The site on this AsnC family transcriptional regulator, from the Asgard group, posed a problem of mixed charge. Acidic side chains lined its helices, but arginines and a lysine sat among them, and hydrophobic residues were few. A charged group brought in by a binder could easily meet a partner and a like charge in the same place.

The target sequence was: MSRPTAFVMINAEIGEEEEVLRFLNEDIKVDEAYVVYGVYDLVCKVSSDTMKNLKDMVINQIRQAKGVRSTLTMVIVSK

The starting design, an antibody Fv, was: VH: QVQLVQSGAEVKKPGASVKVSCKASGYNFILYQMHWVRQAPGQGLEWMGRIVLHIGDTKYAPRLQDRVTMTRDTSTSTVYMELSSLRSEDTAVYYCARGKDRTPVYWGQGTTVTVSS VL: DVVMTQSPLSLPVTLGQPASISCKSSQSLPKKYGYYYLNWFQQRPGQSPRRLIYEASNRASGVPDRFSGSGSGTDFTLKISRVEAEDVGVYYCMQHLYDPYTFGQGTRLEIK

All structures and outcomes described here were computed by prediction, and none was measured in an experiment. Residues are numbered sequentially along each chain, without an antibody numbering scheme.

In the starting model, light-chain CDR-L1 lay against the target helix that carried E18, R22 and E26. Heavy-chain CDR-H1 reached the helix bearing target N53, D56, M57 and Q61, while CDR-H2 met the loops around target R3, K29 and S48. Each variant was a single edit of the parent sequence, meaning the best design at that point.

## Variant 1: heavy-chain D101S

Heavy-chain D101S, in CDR-H3, left predicted binding about level with the parent sequence. The aspartate had formed a salt bridge with target R22 while sitting close to the like charge of target D27. The serine only grazed these residues. Losing an attraction and a repulsion together may have left little net change. The edit was not kept.

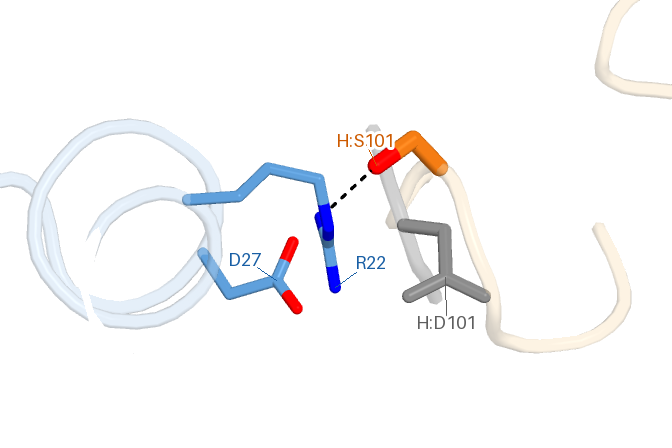
Heavy-chain D101S beside target R22 and D27, with the old side chain in gray, the new one in orange and the target residues in blue. Only one of the repeated predictions is pictured each time, with dashes for its possible hydrogen bonds; the text goes by what most predictions agree on, which may be fewer bonds.

## Variant 2: light-chain Y33E

With light-chain Y33E made in CDR-L1, the antibody was predicted to bind far worse. The tyrosine had rested against target E18, L21, R22 and E26 and hydrogen-bonded to target N25. The variant could not be placed reliably on the target, so its contacts were unknown. Glutamate probably both removed a broad packing surface and brought negative charge to an already acidic helix. The tyrosine stayed.

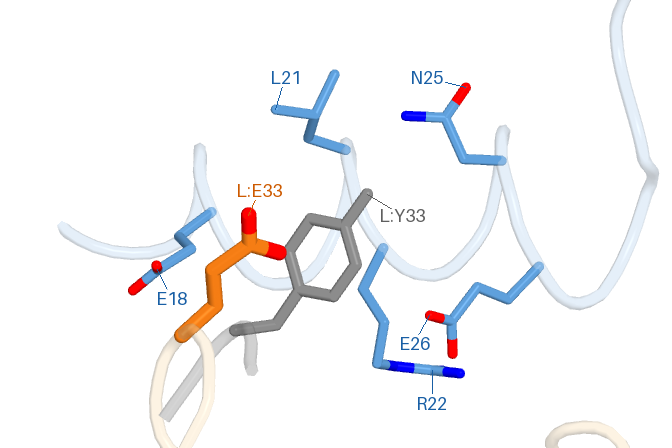
Light-chain Y33E, laid onto the pose of the parent sequence, with target E18, L21, R22, N25 and E26.

## Variant 3: heavy-chain L31S

Heavy-chain L31S, in CDR-H1, appeared inconsequential for predicted binding. The leucine had touched target D56, M57 and Q61, and its backbone had hydrogen-bonded to Q61. The serine kept only the packing against Q61. Nearby, heavy-chain N28 gained a hydrogen bond to target D56, heavy-chain I30 settled against the same aspartate, and heavy-chain Q33 met target K29. Either these gains offset the loss or the leucine had contributed little. The parent sequence was unchanged.

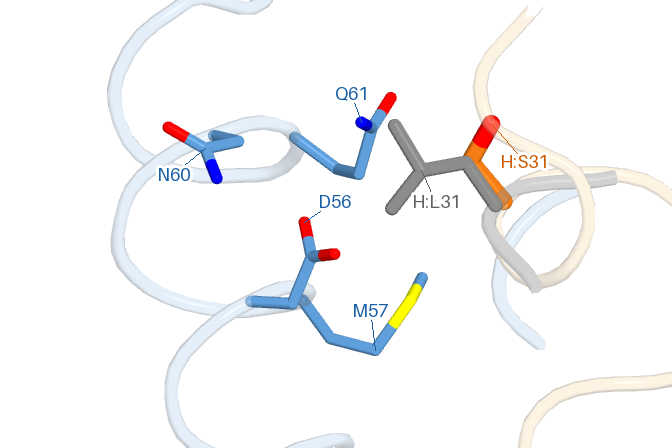
Heavy-chain L31S with target D56, M57, N60 and Q61.

## Variant 4: heavy-chain I55R

Heavy-chain I55R, in CDR-H2, appeared to impair modelled binding. The isoleucine had lain against target R3 and S48, with a hydrogen bond from its backbone to R3. The arginine formed a salt bridge with target D31, hydrogen-bonded to the backbone of target K29 and touched target S47. However, it gave up the earlier contacts and placed its charge near target R3, while heavy-chain Q33 lost its bond to the backbone of target D27. These costs seem to have outweighed the gains, and the edit was dropped.

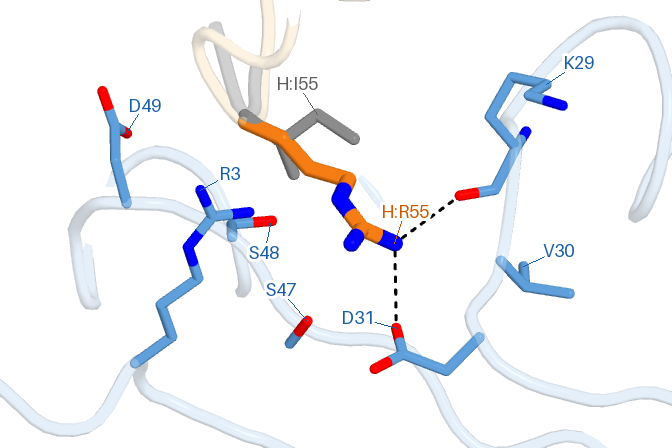
Heavy-chain I55R among target R3, K29, D31, S47 and S48.

## Variant 5: heavy-chain Q33H

The antibody with heavy-chain Q33H, in CDR-H1, was expected to bind more tightly than the parent sequence. The glutamine had hydrogen-bonded to the backbone of target E26 and D27. The histidine kept the bond to D27 and added packing against target K29, while heavy-chain N28 gained a hydrogen bond to target D56 and heavy-chain I30 came against that residue too. An imidazole ring offers both a hydrogen-bonding edge and a flat face, which plausibly suited exposed backbone beside a lysine. The edit was carried forward.

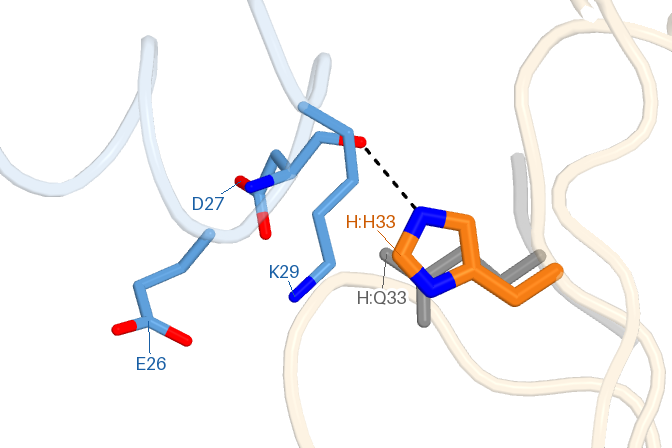
Heavy-chain Q33H with target E26, D27 and K29.

## Variant 6: heavy-chain H33D

The heavy-chain H33D variant was predicted to show far weaker binding than the parent sequence. The aspartate formed a salt bridge with target K29, but the histidine's packing on that lysine and its bond to the backbone of target D27 were gone. A carboxylate cannot donate a hydrogen bond to a backbone carbonyl, and an exposed charge pair was apparently a poor substitute. The histidine was retained.

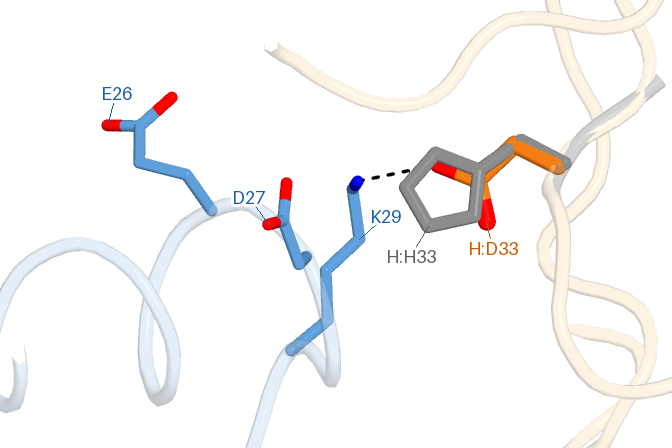
Heavy-chain H33D with target E26, D27 and K29.

## Variant 7: heavy-chain D101S

Heavy-chain D101S, now made alongside heavy-chain H33, brought no clear change in computed binding. In this parent sequence the aspartate had lain against target E26 and D27, its backbone hydrogen-bonded to D27 despite their like charges. The serine kept the packing and shed both the bond and the repulsion. Elsewhere, heavy-chain H54 traded contact with target M57 for contacts with target S48 and V58, and heavy-chain N28 and I30 let go of target D56. The exchanges seemed to balance, and the edit was not kept.

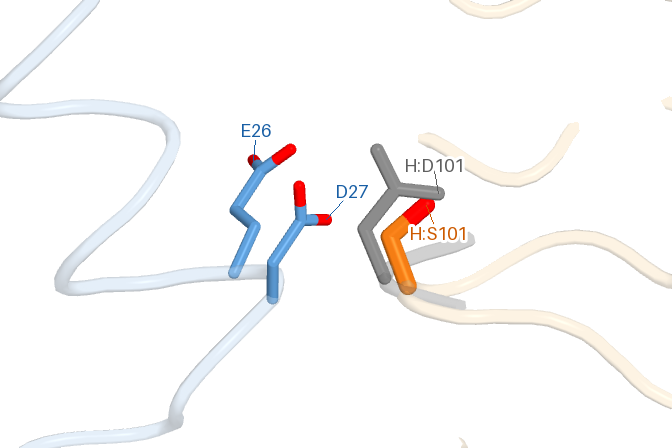
Heavy-chain D101S beside target E26 and D27.

## Variant 8: heavy-chain L31R

When heavy-chain L31R was made, the antibody was predicted to bind better. The leucine had packed against target M57 and Q61. The arginine stayed against Q61 and formed a salt bridge with target D56, to which heavy-chain N28 lost its hydrogen bond. Heavy-chain H33 also gained contact with target D27, and heavy-chain I55 with target S47 and S48. Arginine probably suited this helix because its long stem preserved some packing while its tip paired with the acid. The edit entered the parent sequence.

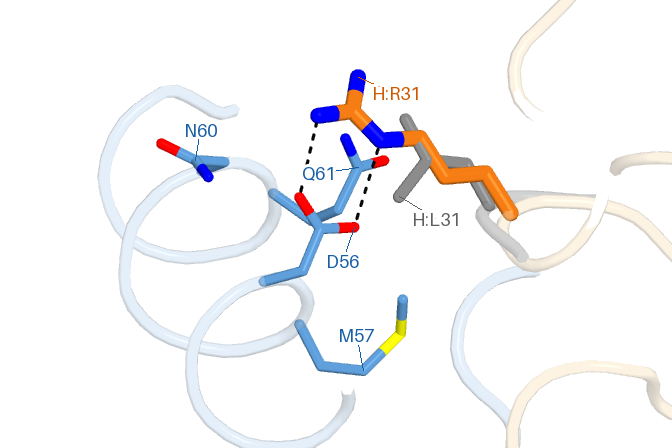
Heavy-chain L31R with target D56, M57, N60 and Q61.

## Variant 9: heavy-chain I30Y

Heavy-chain I30Y, in CDR-H1, appeared highly detrimental to predicted binding. The isoleucine had sat against target N53 and D56. The tyrosine touched and hydrogen-bonded to N53 but left D56. The changes extended into CDR-H2, where heavy-chain H54 lost its hydrogen bond to target S48 and heavy-chain I55 came away from target S47 and S48. This suggested that the larger ring disturbed the seating of the neighbouring loop. The isoleucine stayed.

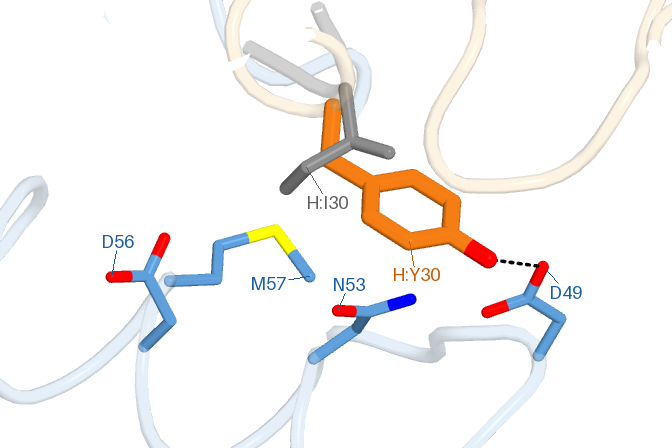
Heavy-chain I30Y with target D49, N53, D56 and M57.

## Variant 10: heavy-chain R31I

Heavy-chain R31I appeared to weaken modelled binding. The isoleucine contacted target M57 and Q61, much as leucine once had, but the salt bridge to target D56 disappeared, as did the packing of heavy-chain H33 against target D27. Since leucine and serine had fared alike, and arginine had outperformed both hydrophobic residues, the charge pair was the likeliest source of its advantage. The arginine was retained.

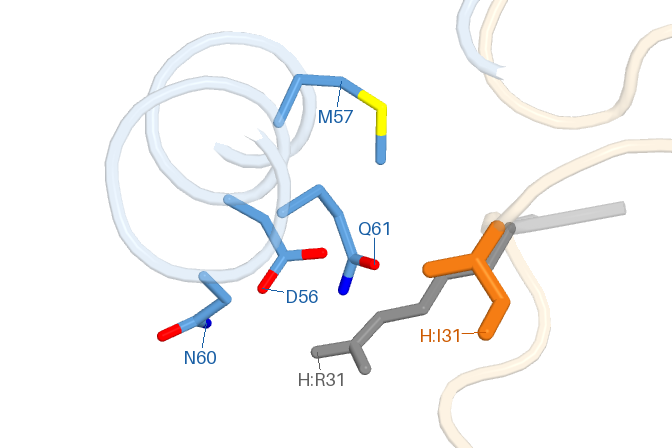
Heavy-chain R31I with target D56, M57, N60 and Q61.

## Variant 11: heavy-chain D101S

The antibody with heavy-chain D101S, this time alongside heavy-chain R31 and H33, was expected to bind more tightly than the parent sequence. The aspartate had again been caught between a salt bridge to target R22 and the like charge of target D27. Here the serine hydrogen-bonded to both, although light-chain K32 lost its salt bridge with target E26.

In the earlier backgrounds, serine had relieved the repulsion without making these bonds. That may explain why the same edit had been neutral there, and it suggested that its value depended on how the rest of the interface sat. The edit was carried forward.

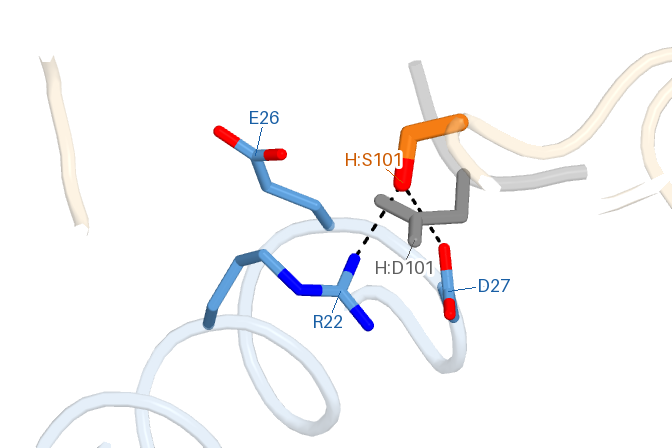
Heavy-chain D101S beside target R22, E26 and D27.

## Variant 12: heavy-chain R50E

The heavy-chain R50E variant, edited in CDR-H2, was predicted to show binding on par with the parent sequence. The arginine had stood near the like charge of target K29, but the glutamate hardly reached that lysine and made no salt bridge. Heavy-chain K59 now lay close to target K29, so one repulsion may simply have replaced another. The edit was not kept.

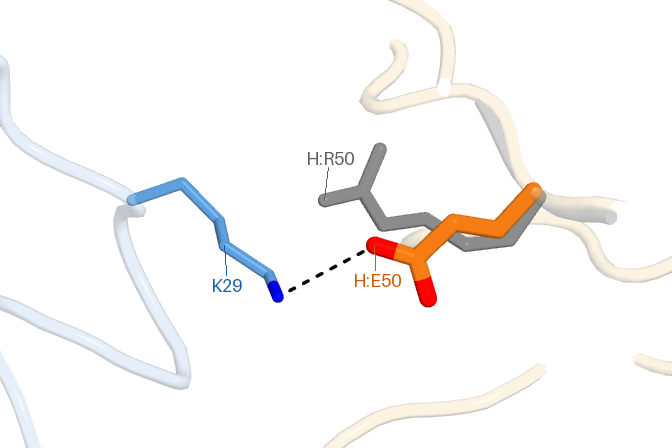
Heavy-chain R50E beside target K29.

## Variant 13: heavy-chain H33N

Heavy-chain H33N was a large regression from the parent sequence in computed binding. The histidine had hydrogen-bonded to the backbone of target D27 and nestled against target D27 and K29. The asparagine only brushed target E26. Although its amide could donate a hydrogen bond, it apparently lacked the reach of glutamine or histidine, and it had no ring to pack with. The histidine stayed.

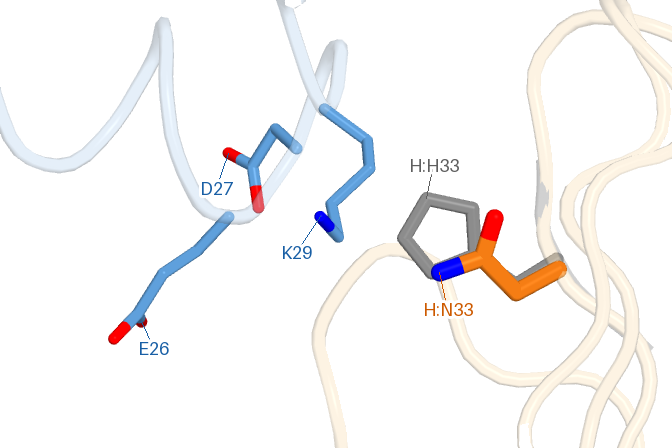
Heavy-chain H33N with target E26, D27 and K29.

## Variant 14: heavy-chain I55K

With heavy-chain I55K made, the antibody was predicted to bind better. In this parent sequence the isoleucine had touched only target R3. The lysine formed a salt bridge with target D31, hydrogen-bonded to the backbone of target K29 and lay against target S48. Its own backbone bonded to target R3, despite the nearby like charge.

Arginine had reached the same D31 and K29 partners and fared worse, so positive charge alone did not explain the result. The slimmer lysine may have been able to reach them while also holding R3 and S48, though the two edits were made in different parent sequences. The lysine was carried forward.

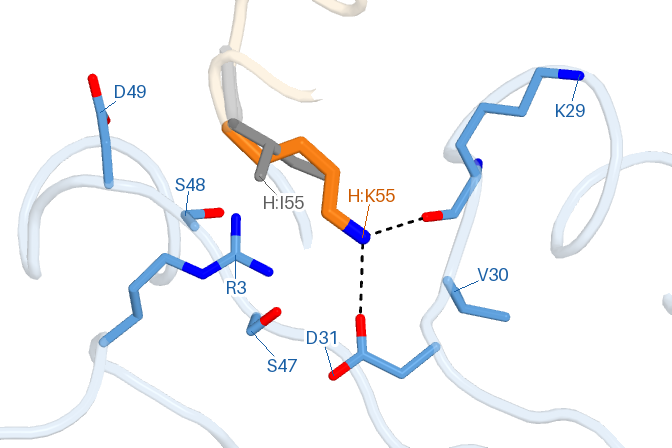
Heavy-chain I55K among target R3, K29, D31, S47 and S48.

## Variant 15: light-chain Y35S

Light-chain Y35S, in CDR-L1, appeared to be of little consequence for predicted binding. The tyrosine had hydrogen-bonded to target E19 and leaned on target R22, whereas the serine made no lasting contact. Heavy-chain R102 came against target R22 and perhaps made up for the missing ring. The parent sequence kept its tyrosine.

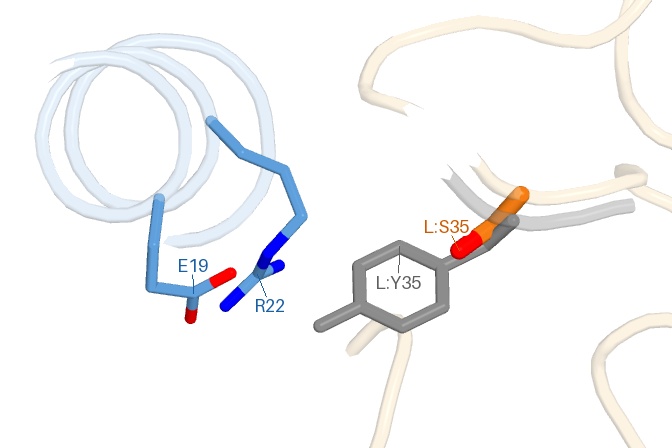
Light-chain Y35S with target E19 and R22.

## Variant 16: heavy-chain H33N

Heavy-chain H33N, now made alongside heavy-chain K55, appeared to impair modelled binding. The histidine's bond to the backbone of target D27 and its packing against target D27 and K29 gave way to glancing contacts with target E26, D27 and K29. The loss was plain, though smaller than in variant 13, and again suggested that asparagine was too short. The edit was dropped.

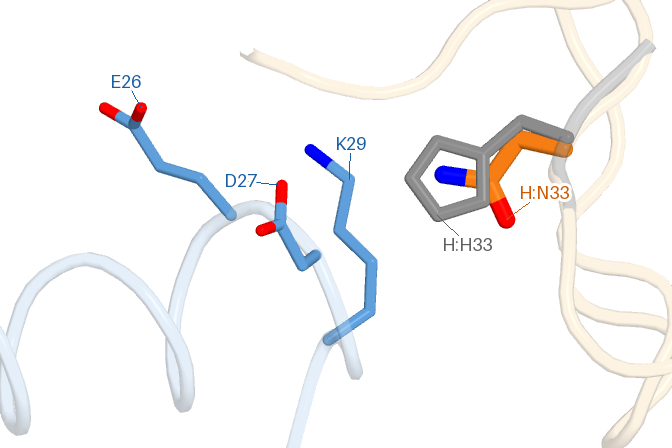
Heavy-chain H33N with target E26, D27 and K29.

## The final design and what the site favored

The best design overall was variant 14, which carried heavy-chain L31R, Q33H, I55K and D101S with an unchanged light chain. It was predicted to bind far better than the starting design, and its interface was modelled with confidence.

Its sequence was: VH: QVQLVQSGAEVKKPGASVKVSCKASGYNFIRYHMHWVRQAPGQGLEWMGRIVLHKGDTKYAPRLQDRVTMTRDTSTSTVYMELSSLRSEDTAVYYCARGKSRTPVYWGQGTTVTVSS VL: DVVMTQSPLSLPVTLGQPASISCKSSQSLPKKYGYYYLNWFQQRPGQSPRRLIYEASNRASGVPDRFSGSGSGTDFTLKISRVEAEDVGVYYCMQHLYDPYTFGQGTRLEIK

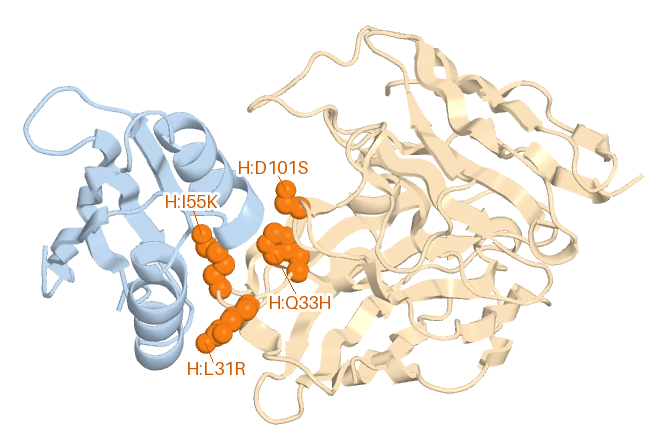
The whole final complex, with the target in pale blue, the antibody in pale orange and the side chains that differ from the start as orange spheres.

The predictions favored long basic side chains where they could reach a particular acid: arginine at heavy-chain 31 for target D56, and lysine at heavy-chain 55 for target D31. Around target D27, where charges of both signs crowded together, they favored hydrogen-bonding residues without a negative charge. Histidine at heavy-chain 33 combined a bond to the target backbone with packing against target K29, and serine at heavy-chain 101, which bonded to target R22 in the final model, helped in only one of three backgrounds.

They also favored keeping the aromatic light-chain Y33 against the helix around target R22 and the compact, hydrophobic heavy-chain I30 against target N53 and D56, though each was compared with just one alternative. Heavy-chain V52, H54, D57, R72 and K100 and light-chain K32 and Y37 made contacts but were never edited, so their importance remained untested. Heavy-chain R50 and light-chain Y35 tolerated the replacements tried.

The predictions went against an acid at position 33 of either chain, asparagine at heavy-chain 33, a bulky ring at heavy-chain 30, a return to a hydrophobic residue at heavy-chain 31 and, in the starting background, arginine at heavy-chain 55. A new salt bridge tended to be favored only when the packing and backbone hydrogen bonds around it largely survived.